Nanobody mutations at the surface of an alphaproteobacterial methyltransferase

The surface that the nanobody covers on this methyltransferase from Alphaproteobacteria is made of beta strands, flanking helices and short loops, with hydrophobic side chains lying among charged ones. All structures here are models, and each mutation's effect on binding is computed rather than measured.

Target sequence: MQGDCTALLRGVATASIDLVVTDPPYVCRYRDRSGRSVANDHQDDWIAPAFRELYRVLKPDTFCVSFYGWSHVEKFMRAWKEAGFTPVGHIVWPKNYASRRGYTAARHEQAFLLAKGRPPRPLVPFDDVQPWAYTGNMLHPTQKAVGVIRPLIEAFSAPGAVVLDPFLGSGTTGVAAIASGRRFVGMELDPEHFAVAERRITRAAEERKAA

Starting nanobody: QVQLVESGGGLVQAGGSLRLSCAVSGRTSSINTVGWFRQAPGKEREFVAGIIWRGNGTYVADSAKGRFTISRDNAKNSVYLQMDSLKPEDTALYYCAAVPAGIILVDFSEDFFAYWGQGTQVTVSS

Backbone model:
């Protein structure tokens, strides 16, 4: 499902986006039962094309903030650098709760701050260790909270900026963008996730107008 | 693959009403948002109203709020713009347009509408 976002991205004009904030899938398995003709199709075939398009649609001297799976960092880093991004920061969210099922008690999330060109540095640097905010939403336990995303949008874009998330999921980036006075474009191909995201973002837009 | 055909334009006196229709044909699963744009002579094209094809959301531009209502009839694959209390400044060529499935917009830039009708003229006389 996530592999088709590149087609939607092709419809976005070059240098039209002020900021990307996105949480792409970390592994995407594709299997076609009809012929075992998936010989060279591994879980990372989508990464390079997607980030190449994200680089294209971003304005010069802007940012892409991307979450990533640490166990596949080499695939993401290769795709980012090949697209033309420069990694300029790494942000960590320590959590009060740990998954205790692995070799380590997993107690954080992480993202890279990627630059297109040479964006101006903020007067107050963004702290690279940030507080984690829980959603409280039991229907979507893996979704990131608006409180995690909103500070990124506010730090790395101006009010009125166009924020893009091509892996929108349940819509958190869109809600955060609207709540912070930004414009938003999101892409989600799963119909159930799309319906959730659309309701949330529409509500956020209505609340902003009423304020 | 998707076709949009507008109808219902015409001449009307100020204070009158018109209902525009947009018939959507072809693969309707490939669209999400259907909207109305208008272009007055010498002006840029502007968003008027939009409706979510697979949901309940509607949006109306400030210039039309309280006067225009957008709706759909799923049995007829049609979207309607009911325009009441028309003013001479509502005179324009009105277009139906649709956004590809998978895209969510809040501020309805025409740049993300991939499918367009030919337009229908609305003229409001004083």
């Amino acid at each position: 499902m996530q592999g088709d976002c590149t087609a939607l991205l092709r419809g976005v004009a070059t240098a039209s986006i002020d900021l990307v904030v996105t949480d792409p899938p970390y592994v995407c398995r594709y299997r076609d039962r009809s012929g075992r003709s998936v010989a060279n199709d591994h879980q990372d075939d989508w990464i390079a094309p997607a980030f190449r398009e994200l680089y294209r649609v971003l304005k010069p001297d802007t940012f892409c903030v991307s979450f990533y799976g640490w166990s596949h960092v080499e695939k993401f880093m290769r795709a980012w650098k090949e697209a033309g991004f420069t990694p300029v920061g790494h942000i960590v969210w320590p959590k009060n709760y740990a998954s205790r099922r692995g070799y380590t008690a997993a107690r954080h999330e992480q993202a890279f701050l990627l630059a297109k060109g040479r964006p101006p540095r903020p007067l107050v640097p963004f702290d690279d260790v940030q507080p984690w905010a829980y959603t409280g939403n039991m229907l979507h336990p893996t979704q990131k909270a608006v409180g995690v995303i909103r500070p990124l949008i506010e730090a790395f874009s101006a009010p009125g900026a166009v924020v893009l998330d091509p892996f929108l999921g349940s819509g958190t980036t869109g809600v955060a963008a609207i709540a912070s006075g930004r414009r938003f474009v999101g892409m989600e191909l799963d119909p159930e996730h799309f319906a959730v995201a659309e309701r949330r973002i529409t509500r956020a837009a209505e609340e902003r107008k009423a304020a | 693959q998707v076709q949009l055909v507008e109808s219902g334009g015409g001449l009307v006196q100020a204070g009158g009403s018109l209902r525009l229709s947009c018939a959507v044909s072809g693969r309707t699963s490939s669209i999400n948002t259907v909207g109305w744009f208008r272009q007055a002579p010498g002006k840029e094209r502007e968003f008027v109203a939009g409706i979510i094809w697979r949901g309940n959301g509607t949006y109306v531009a400030d210039s039309a709020k309280g006067r225009f209502t957008i709706s759909r009839d799923n049995a007829k694959n049609s979207v309607y713009l009911q325009m009441d209390s028309l003013k001479p400044e509502d005179t324009a060529l009105y277009y139906c347009a649709a956004v590809p499935a998978g895209i969510i917009l809040v501020d309805f830039s025409e740049d993300f509408f991939a499918y367009w009708g030919q337009g229908t003229q609305v003229t409001v006389s004083s």

Numbering runs sequentially along each chain, not by an antibody scheme. The starting nanobody serves as the first lead.

Step 1. N to Y at position 32 in CDR1, with Y to T at position 59 in CDR2, leaves predicted binding about the same. Like the asparagine, Y32 touches target F194 and hydrogen bonds to target E198, and it also rests against that glutamate. T59 loses the tyrosine's hydrogen bond to target T202. The gains and losses may offset each other, and the starting design remains the current lead.

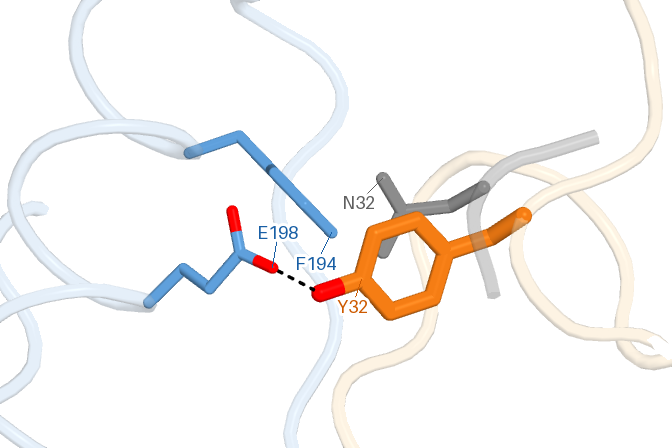
N to Y at position 32 beside target F194 and E198, with the old side chain gray, the new one orange and target residues blue. These views use one predicted model apiece and draw its polar contacts as dashes; the discussion ignores those that don't recur across predictions.

Step 2. I to V at position 104 and L to F at position 105, both in CDR3, are together predicted to diminish binding. In the current lead, I104 nestles among target L168, F194, A197, E198 and I201, while L105 lies on target V185. The mutant cannot be placed reliably on the target, so its contacts offer no explanation and neither mutation can be singled out. Both are dropped.

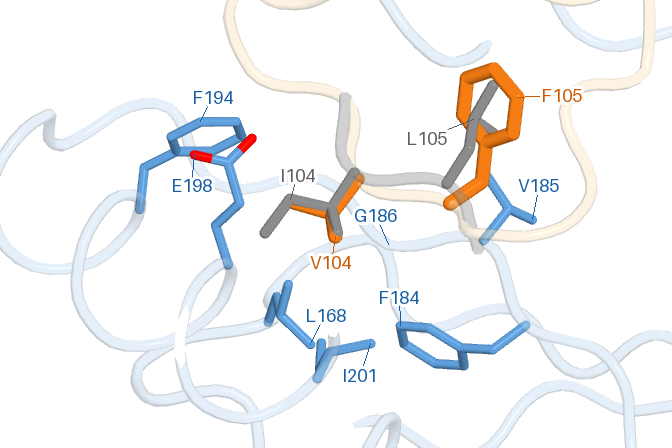
I to V at position 104 and L to F at position 105, with target L168, V185, F194 and I201.

Step 3. With N to H at position 32 and D to N at position 111 in CDR3, computed binding goes up. H32 keeps the contact with target F194 and the hydrogen bond to target E198. N111 grazes target G11, where the aspartate had no stable contact. These small differences explain little, although a histidine ring may suit the neighbouring phenylalanine. Both mutations enter the current lead.

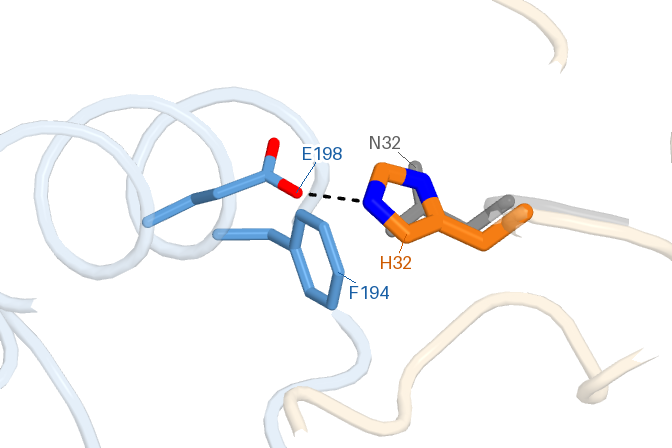
N to H at position 32, next to target F194 and E198.

Step 4. V to T at position 106 in CDR3 is predicted to boost binding. The valine touches target I178 and pairs its backbone with that of target F184. Threonine preserves this arrangement, adds packing against F184 and makes a further hydrogen bond to its backbone. The likely benefit is a hydroxyl that engages the target strand from a side chain of nearly unchanged shape. T106 is carried forward.

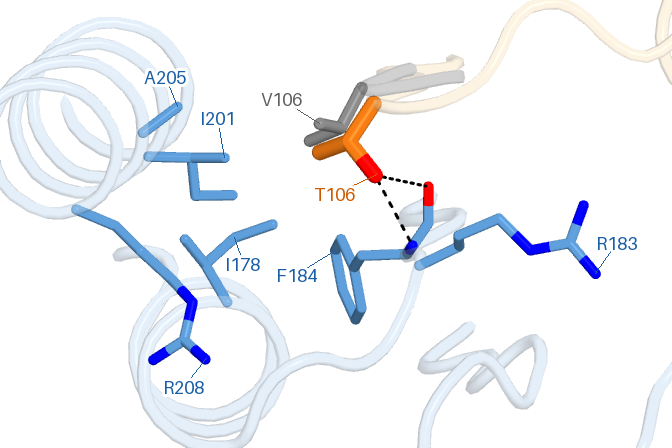
V to T at position 106, among target residues including I178, R183 and F184.

Step 5. G to R at position 102 in CDR3 ranks lower than the current lead. The glycine's backbone hydrogen bond with target E188 survives, and the arginine adds contacts with target E188, L189, P191 and F194, plus a hydrogen bond to the L189 backbone. The added contacts do not account for a loss; perhaps fitting a large, charged residue here costs more than it returns. G102 stays.

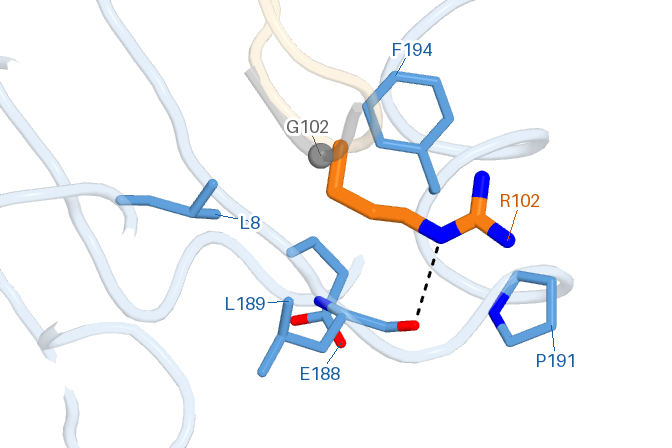
G to R at position 102, with target E188, L189, P191 and F194.

Step 6. After L to S at position 105 and F to R at position 112, both in CDR3, predicted binding is weaker. The leucine sits against target V185, whereas serine only brushes it and F184. F112 covers target V12, I17 and V185, of which arginine retains only V185. Polar residues probably cover this hydrophobic patch poorly, though the share of each mutation is unknown. Neither is kept.

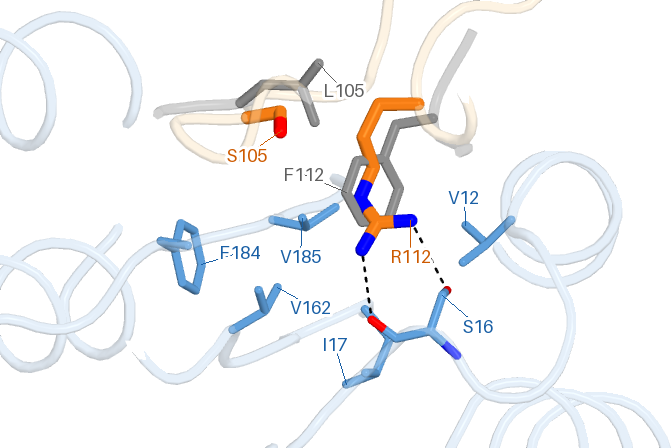
L to S at position 105 and F to R at position 112, with target V12, I17, F184 and V185.

Step 7. G to D at position 102 sends computed binding sharply down. Glycine bonds to the backbone of target E188, but the aspartate variant gives no trustworthy model of the complex for comparison. Repulsion from E188 could contribute. Since positively charged arginine also ranks lower, a broader inference is that this position favors glycine's small size or backbone freedom. The current lead is unchanged.

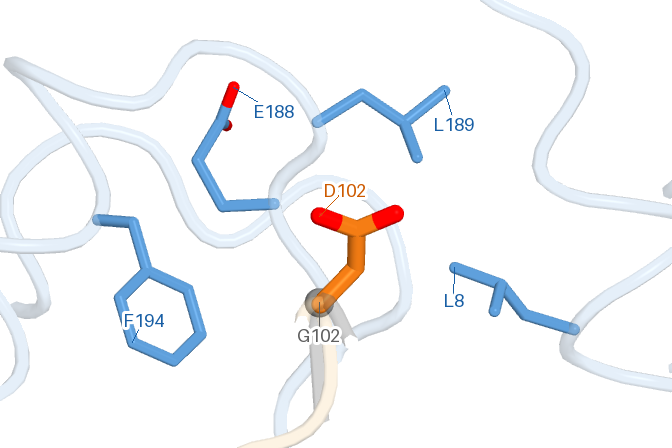
G to D at position 102, with target L8, E188, L189 and F194.

Step 8. I to L at position 104, with D to E at position 107 in CDR3, ranks level with the current lead. Leucine occupies much the same site and keeps the backbone hydrogen bond with target G186, but loses target A197. E107 still lies against target R183, without the aspartate's salt bridge. The mutations could each be neutral or could cancel, and neither is adopted.

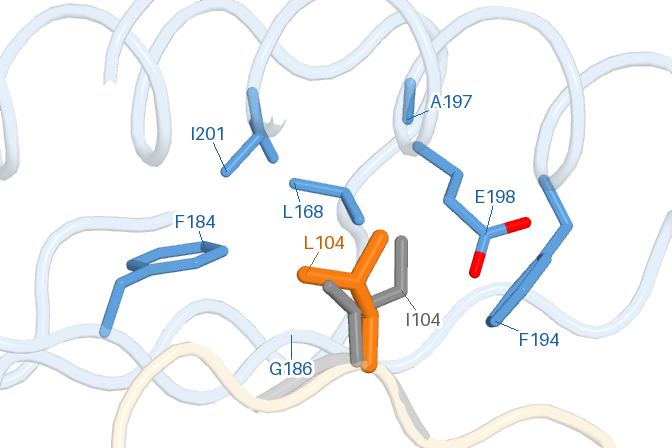
I to L at position 104, among target L168, F194, A197 and I201.

Step 9. Predicted binding is stronger with I to V at position 103 and I to L at position 104, both in CDR3. The smaller V103 still reaches target L8 and M187. L104 exchanges target L168 and A197 for F184, and binder N111 gains a backbone hydrogen bond with target A13. The loop may settle more comfortably as a whole, but neither mutation is isolated. Both join the current lead.

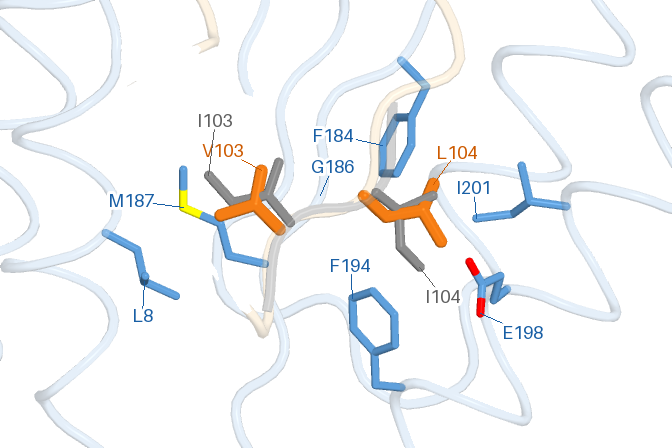
I to V at position 103 and I to L at position 104, with target L8, F184, M187 and F194.

Step 10. H to N at position 32 and L to I at position 104 are predicted to diminish binding greatly. N32 makes the same contacts as histidine, while I104 trades target F184 for A197. Elsewhere in the binder, V103 leaves target M187, T106 loses its packing against target F184, and N111 loses its backbone bond to target A13. This suggests a looser fit along CDR3. The current lead keeps H32 and L104.

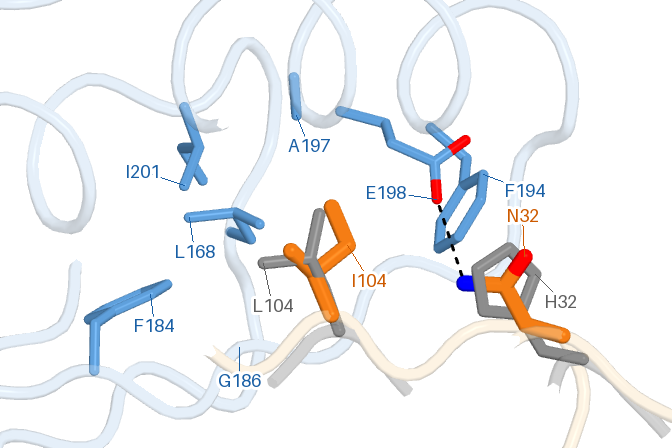
H to N at position 32 and L to I at position 104, with target F184, F194, A197 and E198.

Step 11. Computed binding goes down with H to P at position 32. Proline still touches target F194 but cannot donate the hydrogen bond to target E198. Binder I52, T58 and D107 find new contacts, while V103, T106 and N111 suffer the same losses as in step 10. The missing bond and a shifted pose may both contribute. H32 is retained.

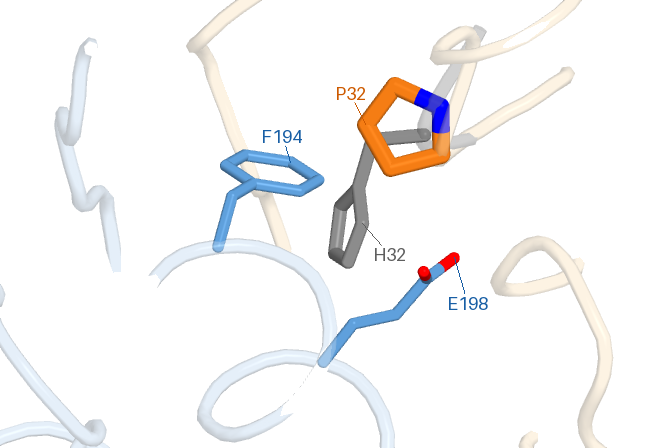
H to P at position 32 near target F194 and E198, with the old binder laid onto the new pose.

Step 12. L to I at position 104 and N to D at position 111 make little difference to predicted binding. I104 again swaps target F184 for A197, and binder V103 loses target M187. D111 matches the asparagine's contacts with target A13 and S16, including the backbone bond to A13. By inference, position 32 matters in steps 3 and 10, although paired mutations leave this uncertain. The current lead stands.

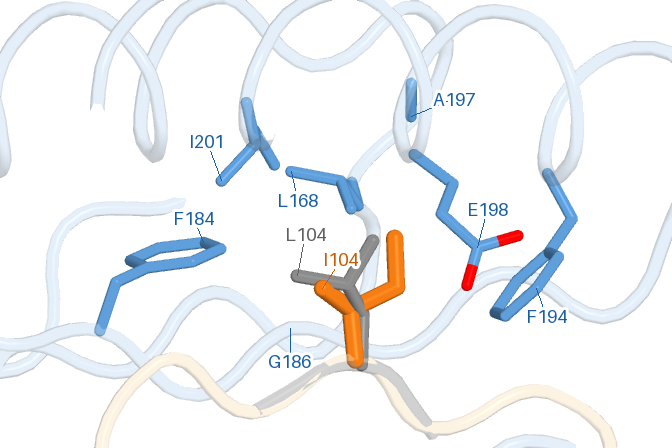
L to I at position 104, surrounded by target F184, F194, A197 and I201.

Step 13. The design with P to L at position 100 and F to Y at position 112, both in CDR3, ranks higher. Leucine touches target L8, as proline does. Y112 keeps target V12, I17 and V185, gives up V162, and reaches target S16 with a hydrogen bond to its backbone. The new hydroxyl may help, as may releasing the proline's constraint on the loop. Both mutations are carried forward.

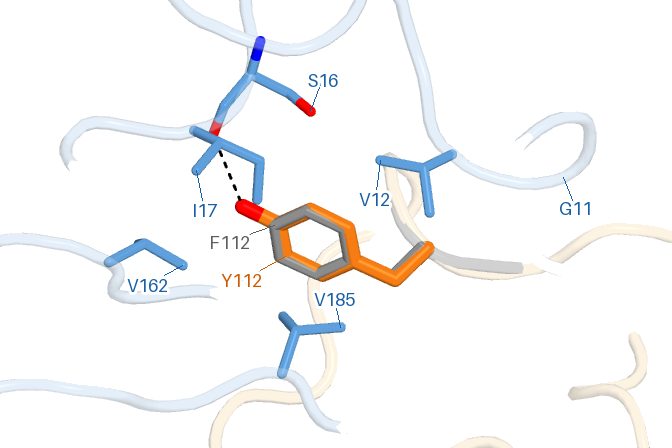
F to Y at position 112, with target V12, S16, I17, V162 and V185.

Step 14. L to I at position 100 and Y to F at position 112 give weaker predicted binding. I100 stays in contact with target L8, but F112 loses the contact and hydrogen bond with target S16. Binder N111 also loses its bond to target A13, although L104 gains target L168. The result fits a preference for tyrosine at 112, leucine at 100, or both. The current lead keeps both.

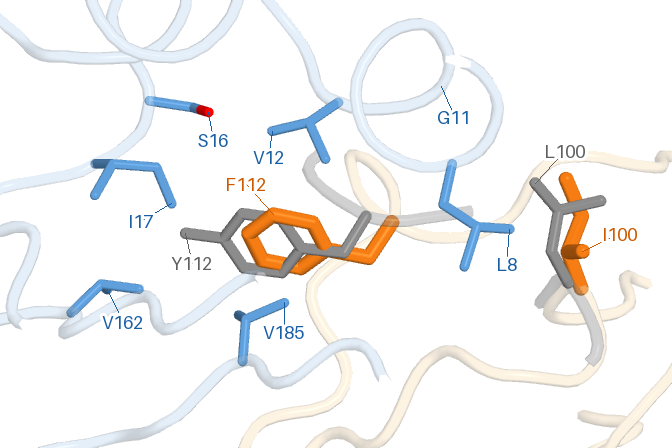
L to I at position 100 and Y to F at position 112, with target L8, V12, S16 and I17.

Step 15. With I to Y at position 52 in CDR2, computed binding holds roughly steady. Isoleucine has no lasting contact with the target in the current lead, whereas tyrosine leans on target E198 and hydrogen bonds to it. That bond may only repay the cost of displacing water from the glutamate. I52 stays.

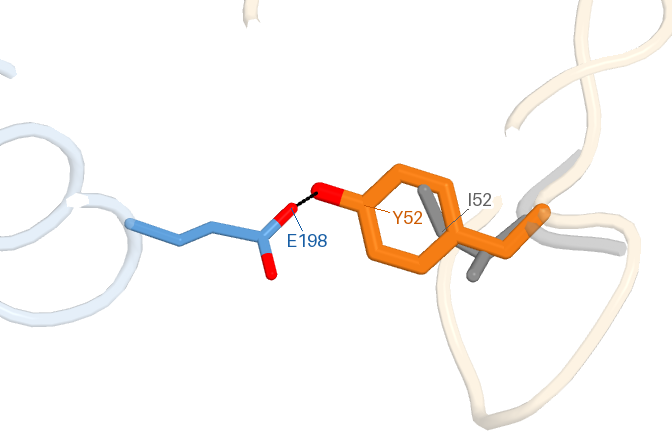
I to Y at position 52, beside target E198.

Step 16. T to I at position 33 in CDR1 and L to I at position 105 in CDR3 are predicted to boost binding. Residue 33 makes no stable target contact before or after. I105 only skims target F184 and V185, where leucine rests on V185. Binder L104 gains target L168 and A197, and binder A114 meets target G11. Meanwhile V103 loses target M187, and Y112 loses target V12 and its bond to S16. These mixed changes do not clearly explain the gain, which may come from loop positioning. Both mutations are kept.

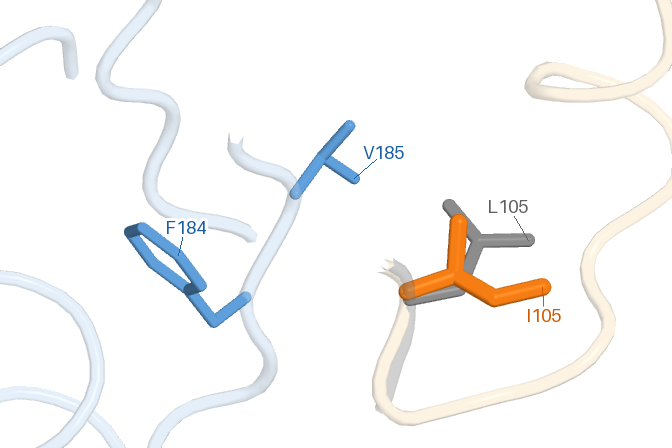
L to I at position 105, beside target F184 and V185.

The design from step 16 is the best overall. It ranks far higher than the start, and its interface is predicted with confidence. Its new residues are H32, I33, L100, V103, L104, I105, T106, N111 and Y112.

Final nanobody: QVQLVESGGGLVQAGGSLRLSCAVSGRTSSIHIVGWFRQAPGKEREFVAGIIWRGNGTYVADSAKGRFTISRDNAKNSVYLQMDSLKPEDTALYYCAAVLAGVLITDFSENYFAYWGQGTQVTVSS

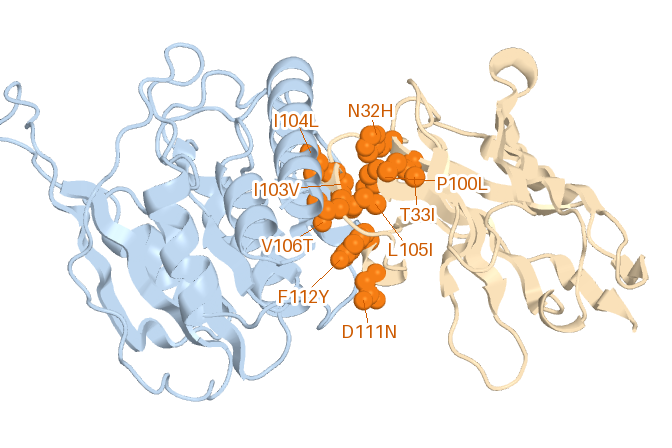
The final complex, with the target pale blue, the binder pale orange and side chains that differ from the start as orange spheres.

The predictions favor a binder whose CDR3 runs along the target strand, with the backbones of G102, L104 and T106 bonded to target E188, G186 and F184 respectively. Position 104 carries an aliphatic side chain into the site around target L168, F184, F194 and I201; leucine serves in the best design, though isoleucine can rank comparably. Threonine at 106 is the clearest individual gain, combining packing with a hydrogen bond to the target backbone.

Around this core, the higher-ranking designs place histidine at 32 against target F194, aliphatic residues at 100 and 103 against target L8, and an aromatic residue at 112 over target V185. Binder D107 pairs with target R183, and the backbone at 111 meets target A13. Isoleucines at 33 and 105 are supported only as a pair.

The predictions disfavor replacing glycine at 102 with a charged residue, proline at 32, valine at 104 together with phenylalanine at 105, and serine at 105 together with arginine at 112. Extra contacts alone, as with arginine at 102 or tyrosine at 52, do not ensure stronger predicted binding.